Ranking minibinder variants against a universal stress protein

The target is a nucleotide-binding universal stress protein of the UspA family, from Halobacteria.

Target sequence: MAIVAAIDDSDRAATVLAEAQTLAADLDEELHAIHVLERSELVEVLEKDVEGQDLTDNYEVQQVGENLVDRALDNSDPEPNISVRVGDPGTEIAAYADDEEARYVVIGGRQRSPTGKALFGSVTQDVIFDSPAPVINVAIE

Starting binder: SLEAISFDELAALVRANPRRNVIPVEIGGTGLSVARRFREPDDGVQEFYDAYQELAEAVLRRAARRAQ

A model of the two together, with the target as the first chain:
Amino acid sequence: MAIVAAIDDSDRAATVLAEAQTLAADLDEELHAIHVLERSELVEVLEKDVEGQDLTDNYEVQQVGENLVDRALDNSDPEPNISVRVGDPGTEIAAYADDEEARYVVIGGRQRSPTGKALFGSVTQDVIFDSPAPVINVAIE
Amino acid sequence: SLEAISFDELAALVRANPRRNVIPVEIGGTGLSVARRFREPDDGVQEFYDAYQELAEAVLRRAARRAQ
Repeated sequence: MAIVAAIDDSDRAATVLAEAQTLAADLDEELHAIHVLERSELVEVLEKDVEGQDLTDNYEVQQVGENLVDRALDNSDPEPNISVRVGDPGTEIAAYADDEEARYVVIGGRQRSPTGKALFGSVTQDVIFDSPAPVINVAIE
Repeated sequence: SLEAISFDELAALVRANPRRNVIPVEIGGTGLSVARRFREPDDGVQEFYDAYQELAEAVLRRAARRAQ
């Protein structure tokens, strides 16, 4: 089984990966990192319009994920299995967790509203809604 | 100190939230929570409780290693 860390290009990526790596080590599971590109972001990555194409194995798309992980990890850290998907983040993260038989999905996000009630961001809620595995939220401010 | 939810407390929380609700359970003092959607009352409550306990135990093992 796998620990699946869902990361984006933000300051929180390092925190999410660190927690997921610690959990994978504690549970003796493999670590996977997934990043989801929305199709609107592809123009900058590919410098062209590639409407309707399946880009999962594209070298430039894969490089986005590898660069993101490299920026988030120390050189001495074990490298996760890295996957980049294209589409809606909630849908693609949940599908990846199903494909890899994830034990946990780890995601970073706001856990509480300013009033103290439990409140997740939209991507996190979408993942929890569709994920076959329990979701671990790493709280950020 | 870590606040532990009991199985009965979790089951009551699930029953109070209709289908399609998300139920977060925090591991106190850690910034970590476990969340799951419950489609039916009582369905999957034990599995979720077991996942919560597994995460809490991993956090405790981590803390114990640091104290050595």

Every structure and binding outcome described here is a computed prediction, not a measurement.

1. The starting binder is the first baseline. What happens with G31→L, on the binder's second strand, where glycine shares a backbone hydrogen bond with the target's A139? The variant is inferior by the score, and the baseline stays. The binder can no longer be placed reliably, so there are no new contacts to read. Leucine can form the same backbone bond in principle, which suggests that its branched, nonpolar side chain is the difficulty.

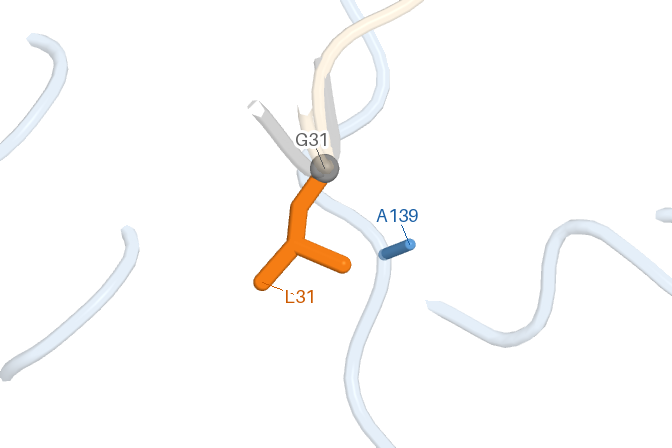
G31→L beside the target's A139, with the old side chain in gray, the new one in orange and target residues in blue. Throughout, dashed lines are the polar contacts of just the one model drawn; some don't hold up in repeat predictions, and the text doesn't count them.

2. How does L32→E/L55→F fare, given that the binder's L32 rests against the target's E19 and V138, and L55, on its second helix, meets the target's I136? By the score it is far inferior, with no dependable bound arrangement, and it is dropped. Glutamate may be repelled by E19, and phenylalanine may crowd I136, but the two effects cannot be separated.

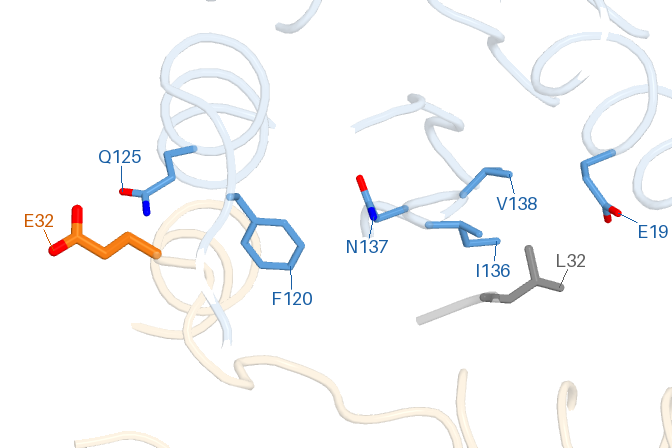
L32→E, overlaid on the baseline's pose, near the target's E19, I136 and V138.

3. The binder's A35, on the second strand, touches the target's F120 and I128 and pairs its backbone with the target's V135. What does A35→G do? The variant is about level by the score, and alanine stays. Glycine keeps the backbone bond while losing both nonpolar contacts, so the strand pairing probably matters more here than the methyl group.

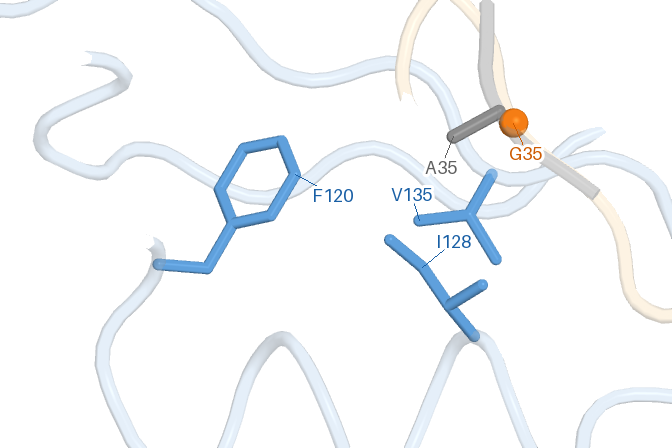
A35→G with the target's F120, I128 and V135.

4. What about S33→L, where the binder's serine hydrogen-bonds to the target's Q111 and pairs through its backbone with the target's N137? This variant is far inferior by the score and is set aside. Its position on the target is uncertain. Leucine both removes a hydroxyl and adds bulk in the middle of the paired strand, and either could be responsible.

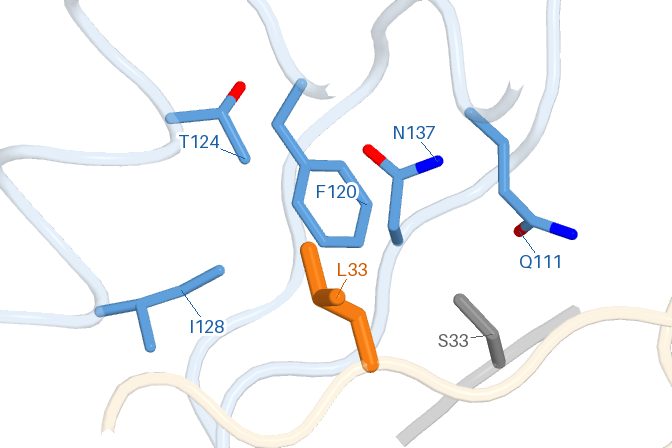
S33→L, overlaid on the baseline's pose, among the target's Q111, F120, I128 and N137.

5. How does S33→L/A35→Y compare, changing both the serine that bonds to the target's Q111 and the alanine beside the target's F120 and I128? It is far inferior to the baseline by the score, and neither mutation is kept. No trustworthy complex emerges. Since S33→L is very costly alone, the result says only that tyrosine does not rescue it.

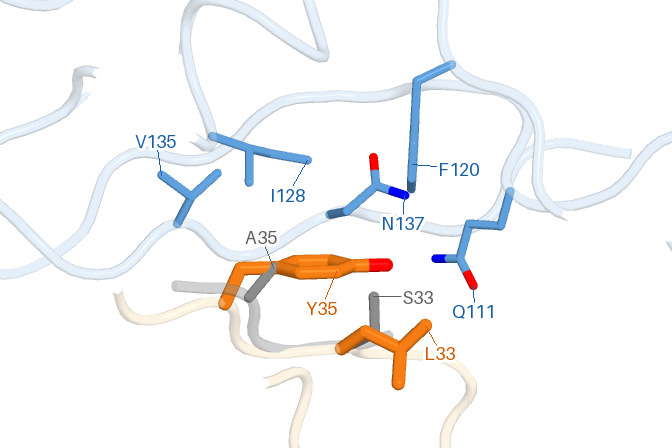
S33→L/A35→Y with the target's Q111, F120, I128, V135 and N137.

6. The binder's loop residue R37 lies against the target's F129 and hydrogen-bonds to its backbone, while R61, on the second helix, only grazes the target's D26 and L27. What follows from R37→E/R61→V? The pair is inferior by the score, so both arginines remain. E37 still touches F129 but makes no hydrogen bond, and V61 has no lasting contact. The binder's A51 and E54 also lose contacts with the target's Y104, and E54 parts from L27. Glutamate cannot donate a bond to a backbone carbonyl, which may explain part of the decline.

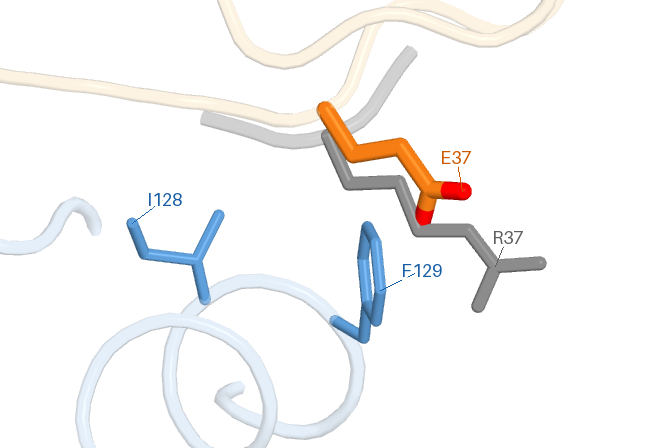
R37→E beside the target's I128 and F129.

7. What is the effect of S33→A, which keeps this binder residue small but removes the hydroxyl next to the target's Q111? The result is far inferior by the score, and serine stays. The prediction settles on no clear binding mode. Alanine is unlikely to crowd anything, so the missing hydrogen bond becomes a better explanation than size.

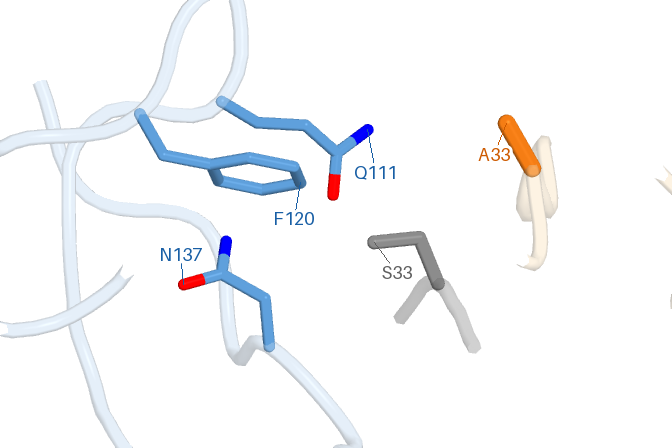
S33→A, overlaid on the baseline's pose, with the target's Q111, F120 and N137.

8. Where does R20→W/R37→L rank, when the binder's loop residue R20 has no consistent target contact and R37 holds the target's F129? It is far inferior by the score, cannot be positioned with confidence, and is discarded. A leucine side chain cannot reproduce arginine's bond to the F129 backbone, though the bulky tryptophan may carry a cost of its own.

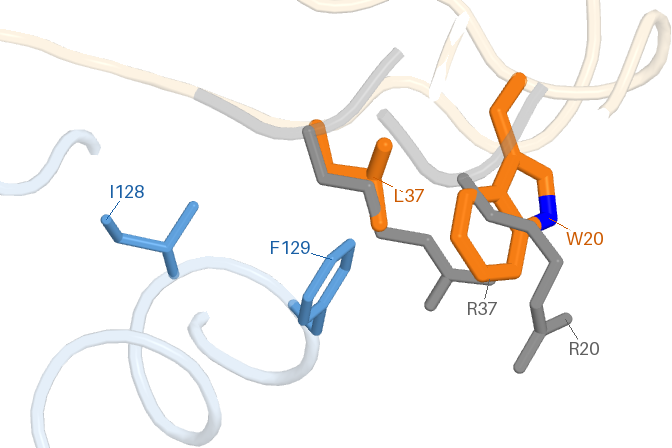
R20→W/R37→L with the target's I128 and F129.

9. What if S33→G removes the side chain altogether from the binder position facing the target's Q111 and N137? By the score this is far inferior, and the baseline holds. Again the placement is unreliable. Leucine, alanine and glycine differ widely in size but all lack the hydroxyl, which points to the bond with Q111 as the likely common loss.

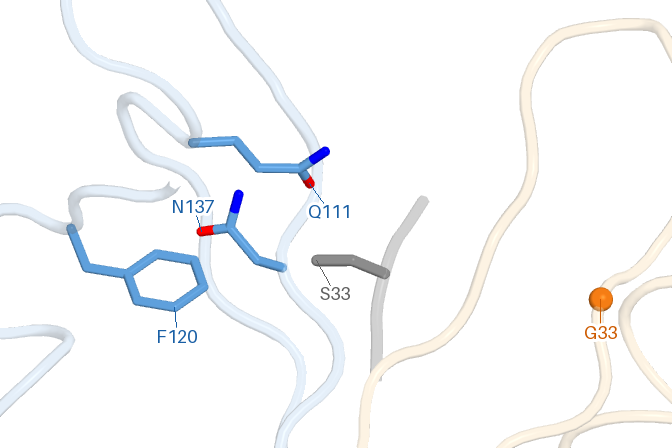
S33→G, overlaid on the baseline's pose, with the target's Q111, F120 and N137.

10. The binder's I5 sits in a loop without a stable target contact, and its G31 pairs with the target's A139. How does I5→L/G31→V turn out? It proves far inferior by the score and is not adopted. No well-defined complex is available to explain why. Together with G31→L, it hints that branched aliphatic side chains suit position 31 poorly, although I5→L may contribute.

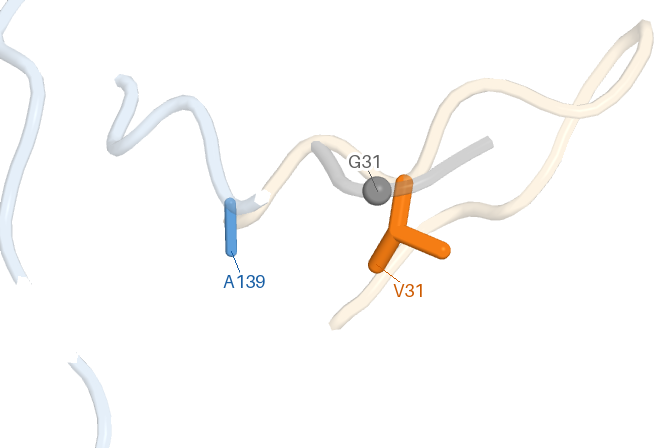
G31→V beside the target's A139.

11. On the binder's first strand, E26 hydrogen-bonds to the target's Q111 and forms a salt bridge with its R112. On the second, V34 brushes the target's P134, V135 and I136. What comes of E26→Q/V34→R? The variant is far inferior by the score, its docking is unresolved, and it is left behind. Glutamine gives up the charge needed for a salt bridge, while arginine brings a charge toward a nonpolar patch. Either might account for the result.

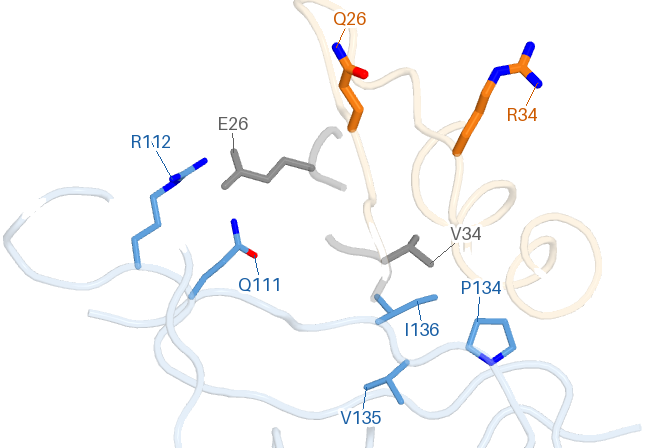
E26→Q/V34→R, overlaid on the baseline's pose, with the target's Q111, R112, P134, V135 and I136.

12. What does one extra carbon do in V34→I, where the binder's valine only just reaches the target's P134, V135 and I136? The variant is far superior by the score and becomes the baseline. I34 nestles against the target's Y104, P134 and I136. On the binder's second helix, F48 now meets P134 and E54 presses against Y104. Isoleucine probably fills space that valine leaves open, while keeping the beta-branched shape that favors a strand.

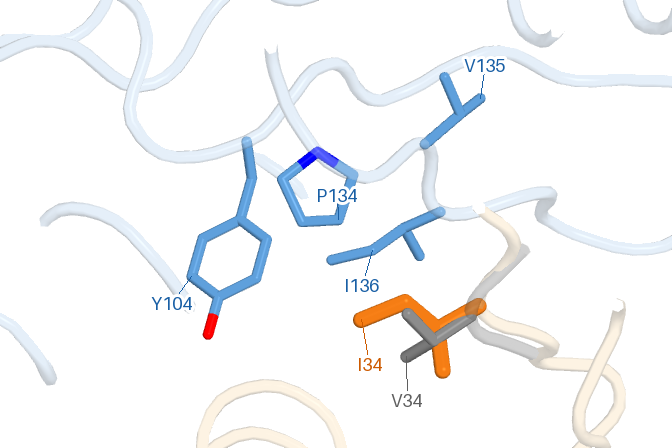
V34→I among the target's Y104, P134, V135 and I136.

13. With I34 in place, how does R37→L fare alone, replacing the binder arginine that both touches the target's F129 and bonds to its backbone? It is inferior by the score, and R37 is retained. Leucine keeps the contact with F129 but not the bond, and the binder's F48 loses touch with the target's P134. Glutamate and leucine both preserve the packing, so the hydrogen bond seems to be what arginine adds.

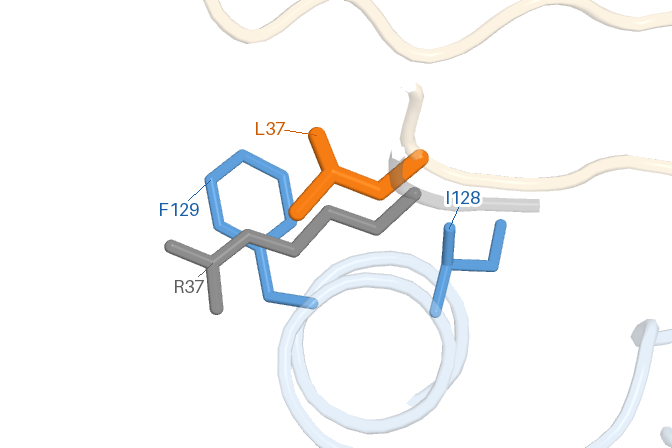
R37→L beside the target's I128 and F129.

14. The binder's L32 lies against the target's E19 and V138. What happens when L32→K puts a positive charge there? By the score the variant is far inferior, so leucine stays. Lysine does form a salt bridge with E19, and the binder's L55 gains the target's L23. However, the V138 contact disappears, as does the one between the binder's A35 and the target's F120. A new charge pair apparently cannot replace leucine's nonpolar fit.

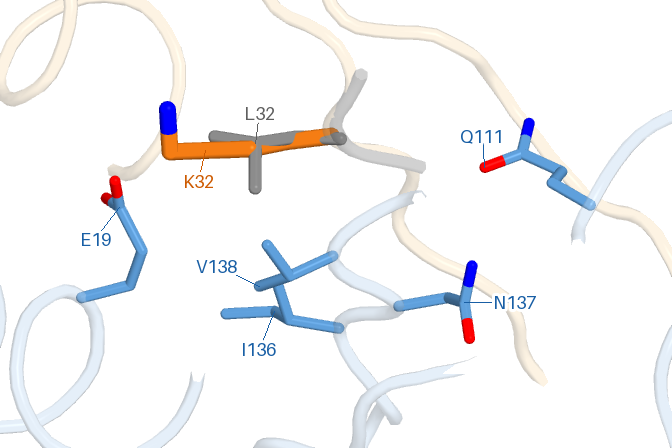
L32→K with the target's E19, I136, N137 and V138.

15. What results from I34→V/A58→I, which shortens the binder residue against the target's Y104, P134 and I136 and enlarges a helix residue that skims the target's L23 and D26? The combination is inferior by the score, leaving the baseline unchanged. I58 reaches the target's D26 and L27, and the binder's V22 and A51 gain the target's F120 and P134, respectively. Yet V34 makes only glancing contact, and the binder's F48 leaves P134. The gains elsewhere seem not to make up for looser packing at position 34.

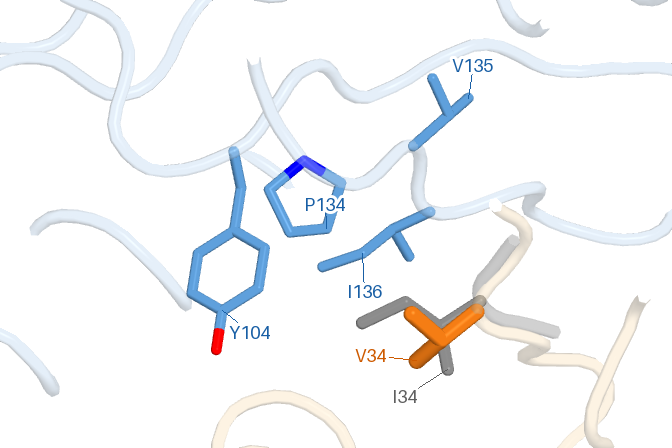
I34→V among the target's Y104, P134, V135 and I136.

16. How does G31→R/V59→L compare, altering the binder glycine paired with the target's A139 and a second-helix valine with no persistent target contact? It is superior by the score, and both mutations enter the baseline. R31 keeps the backbone bond and also leans on A139, while L59 has no regular partner on the target. The binder's L32 gains the target's I136, and L55 gains the target's L23. Meanwhile the binder's V22, P24 and I34 lose the target's I128, F120 and I136, respectively. Arginine's flexible chain may fit where leucine and valine do not, but L59 could also help by adjusting the helix, so neither earns sole credit.

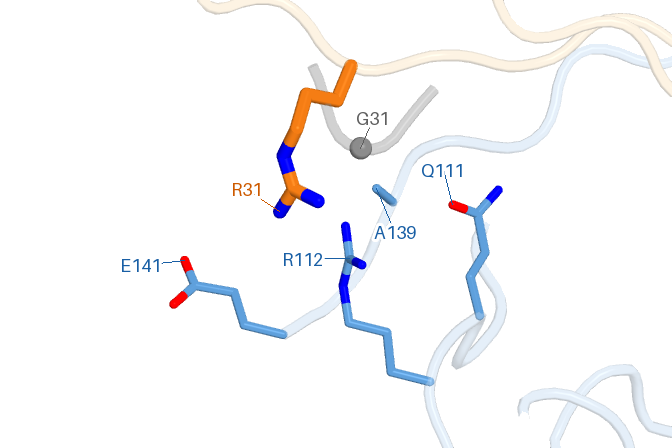
G31→R with the target's Q111, R112, A139 and E141.

17. What does N21→V do on the binder's first strand, where asparagine makes no sustained contact with the target? The variant is superior by the score and is carried forward. Valine does not engage the target consistently either, so the contacts do not explain the gain. One possibility is that valine's preference for strands steadies the binder's own fold.

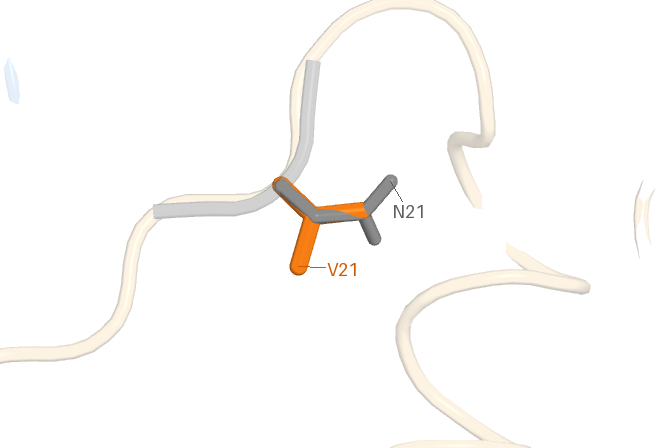
N21→V on the binder, with no target residue near enough to be drawn.

The best design overall carries N21→V/G31→R/V34→I/V59→L. It is far superior to the start by the score, and its interface is predicted with confidence.

Final binder: SLEAISFDELAALVRANPRRVVIPVEIGGTRLSIARRFREPDDGVQEFYDAYQELAEALLRRAARRAQ

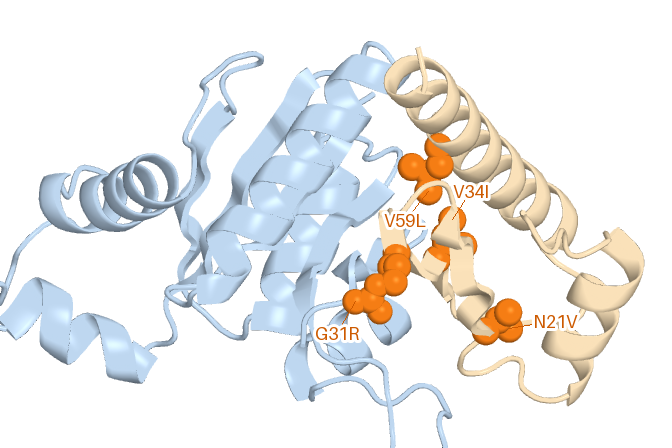
The whole final complex, with the target in pale blue, the binder in pale orange and the side chains that differ from the start as orange spheres.

The predictions favor a binder whose second strand pairs with the target's strand, joining binder positions 31, 33 and 35 to the target's A139, N137 and V135 through the backbone. Along it, they favor leucine at 32 against the target's V138, serine at 33 for its bond to the target's Q111, and isoleucine at 34 against the target's Y104 and P134. Position 35 accepts alanine or glycine. Arginine is preferred at 37, where it bonds to the backbone of the target's F129. Arginine at 31 is favored together with leucine at 59, as is valine at 21.

Around this core, the modelled binder covers the target's A118 and F120 with R20 and V22. Its helix sets F48, A51 and L55 against the target's P134, Y104, L23 and I136. Its E54 pairs with the target's R103, and its R62 and R65 meet the acidic patch formed by the target's E19 and D26. None of these surrounding positions is varied alone, so their individual weight is uncertain.

The predictions argue against removing the hydroxyl at binder position 33, placing a charge at 32, shortening 34 or giving up the hydrogen bond at 37. More tentatively, they also disfavor branched aliphatic side chains at 31.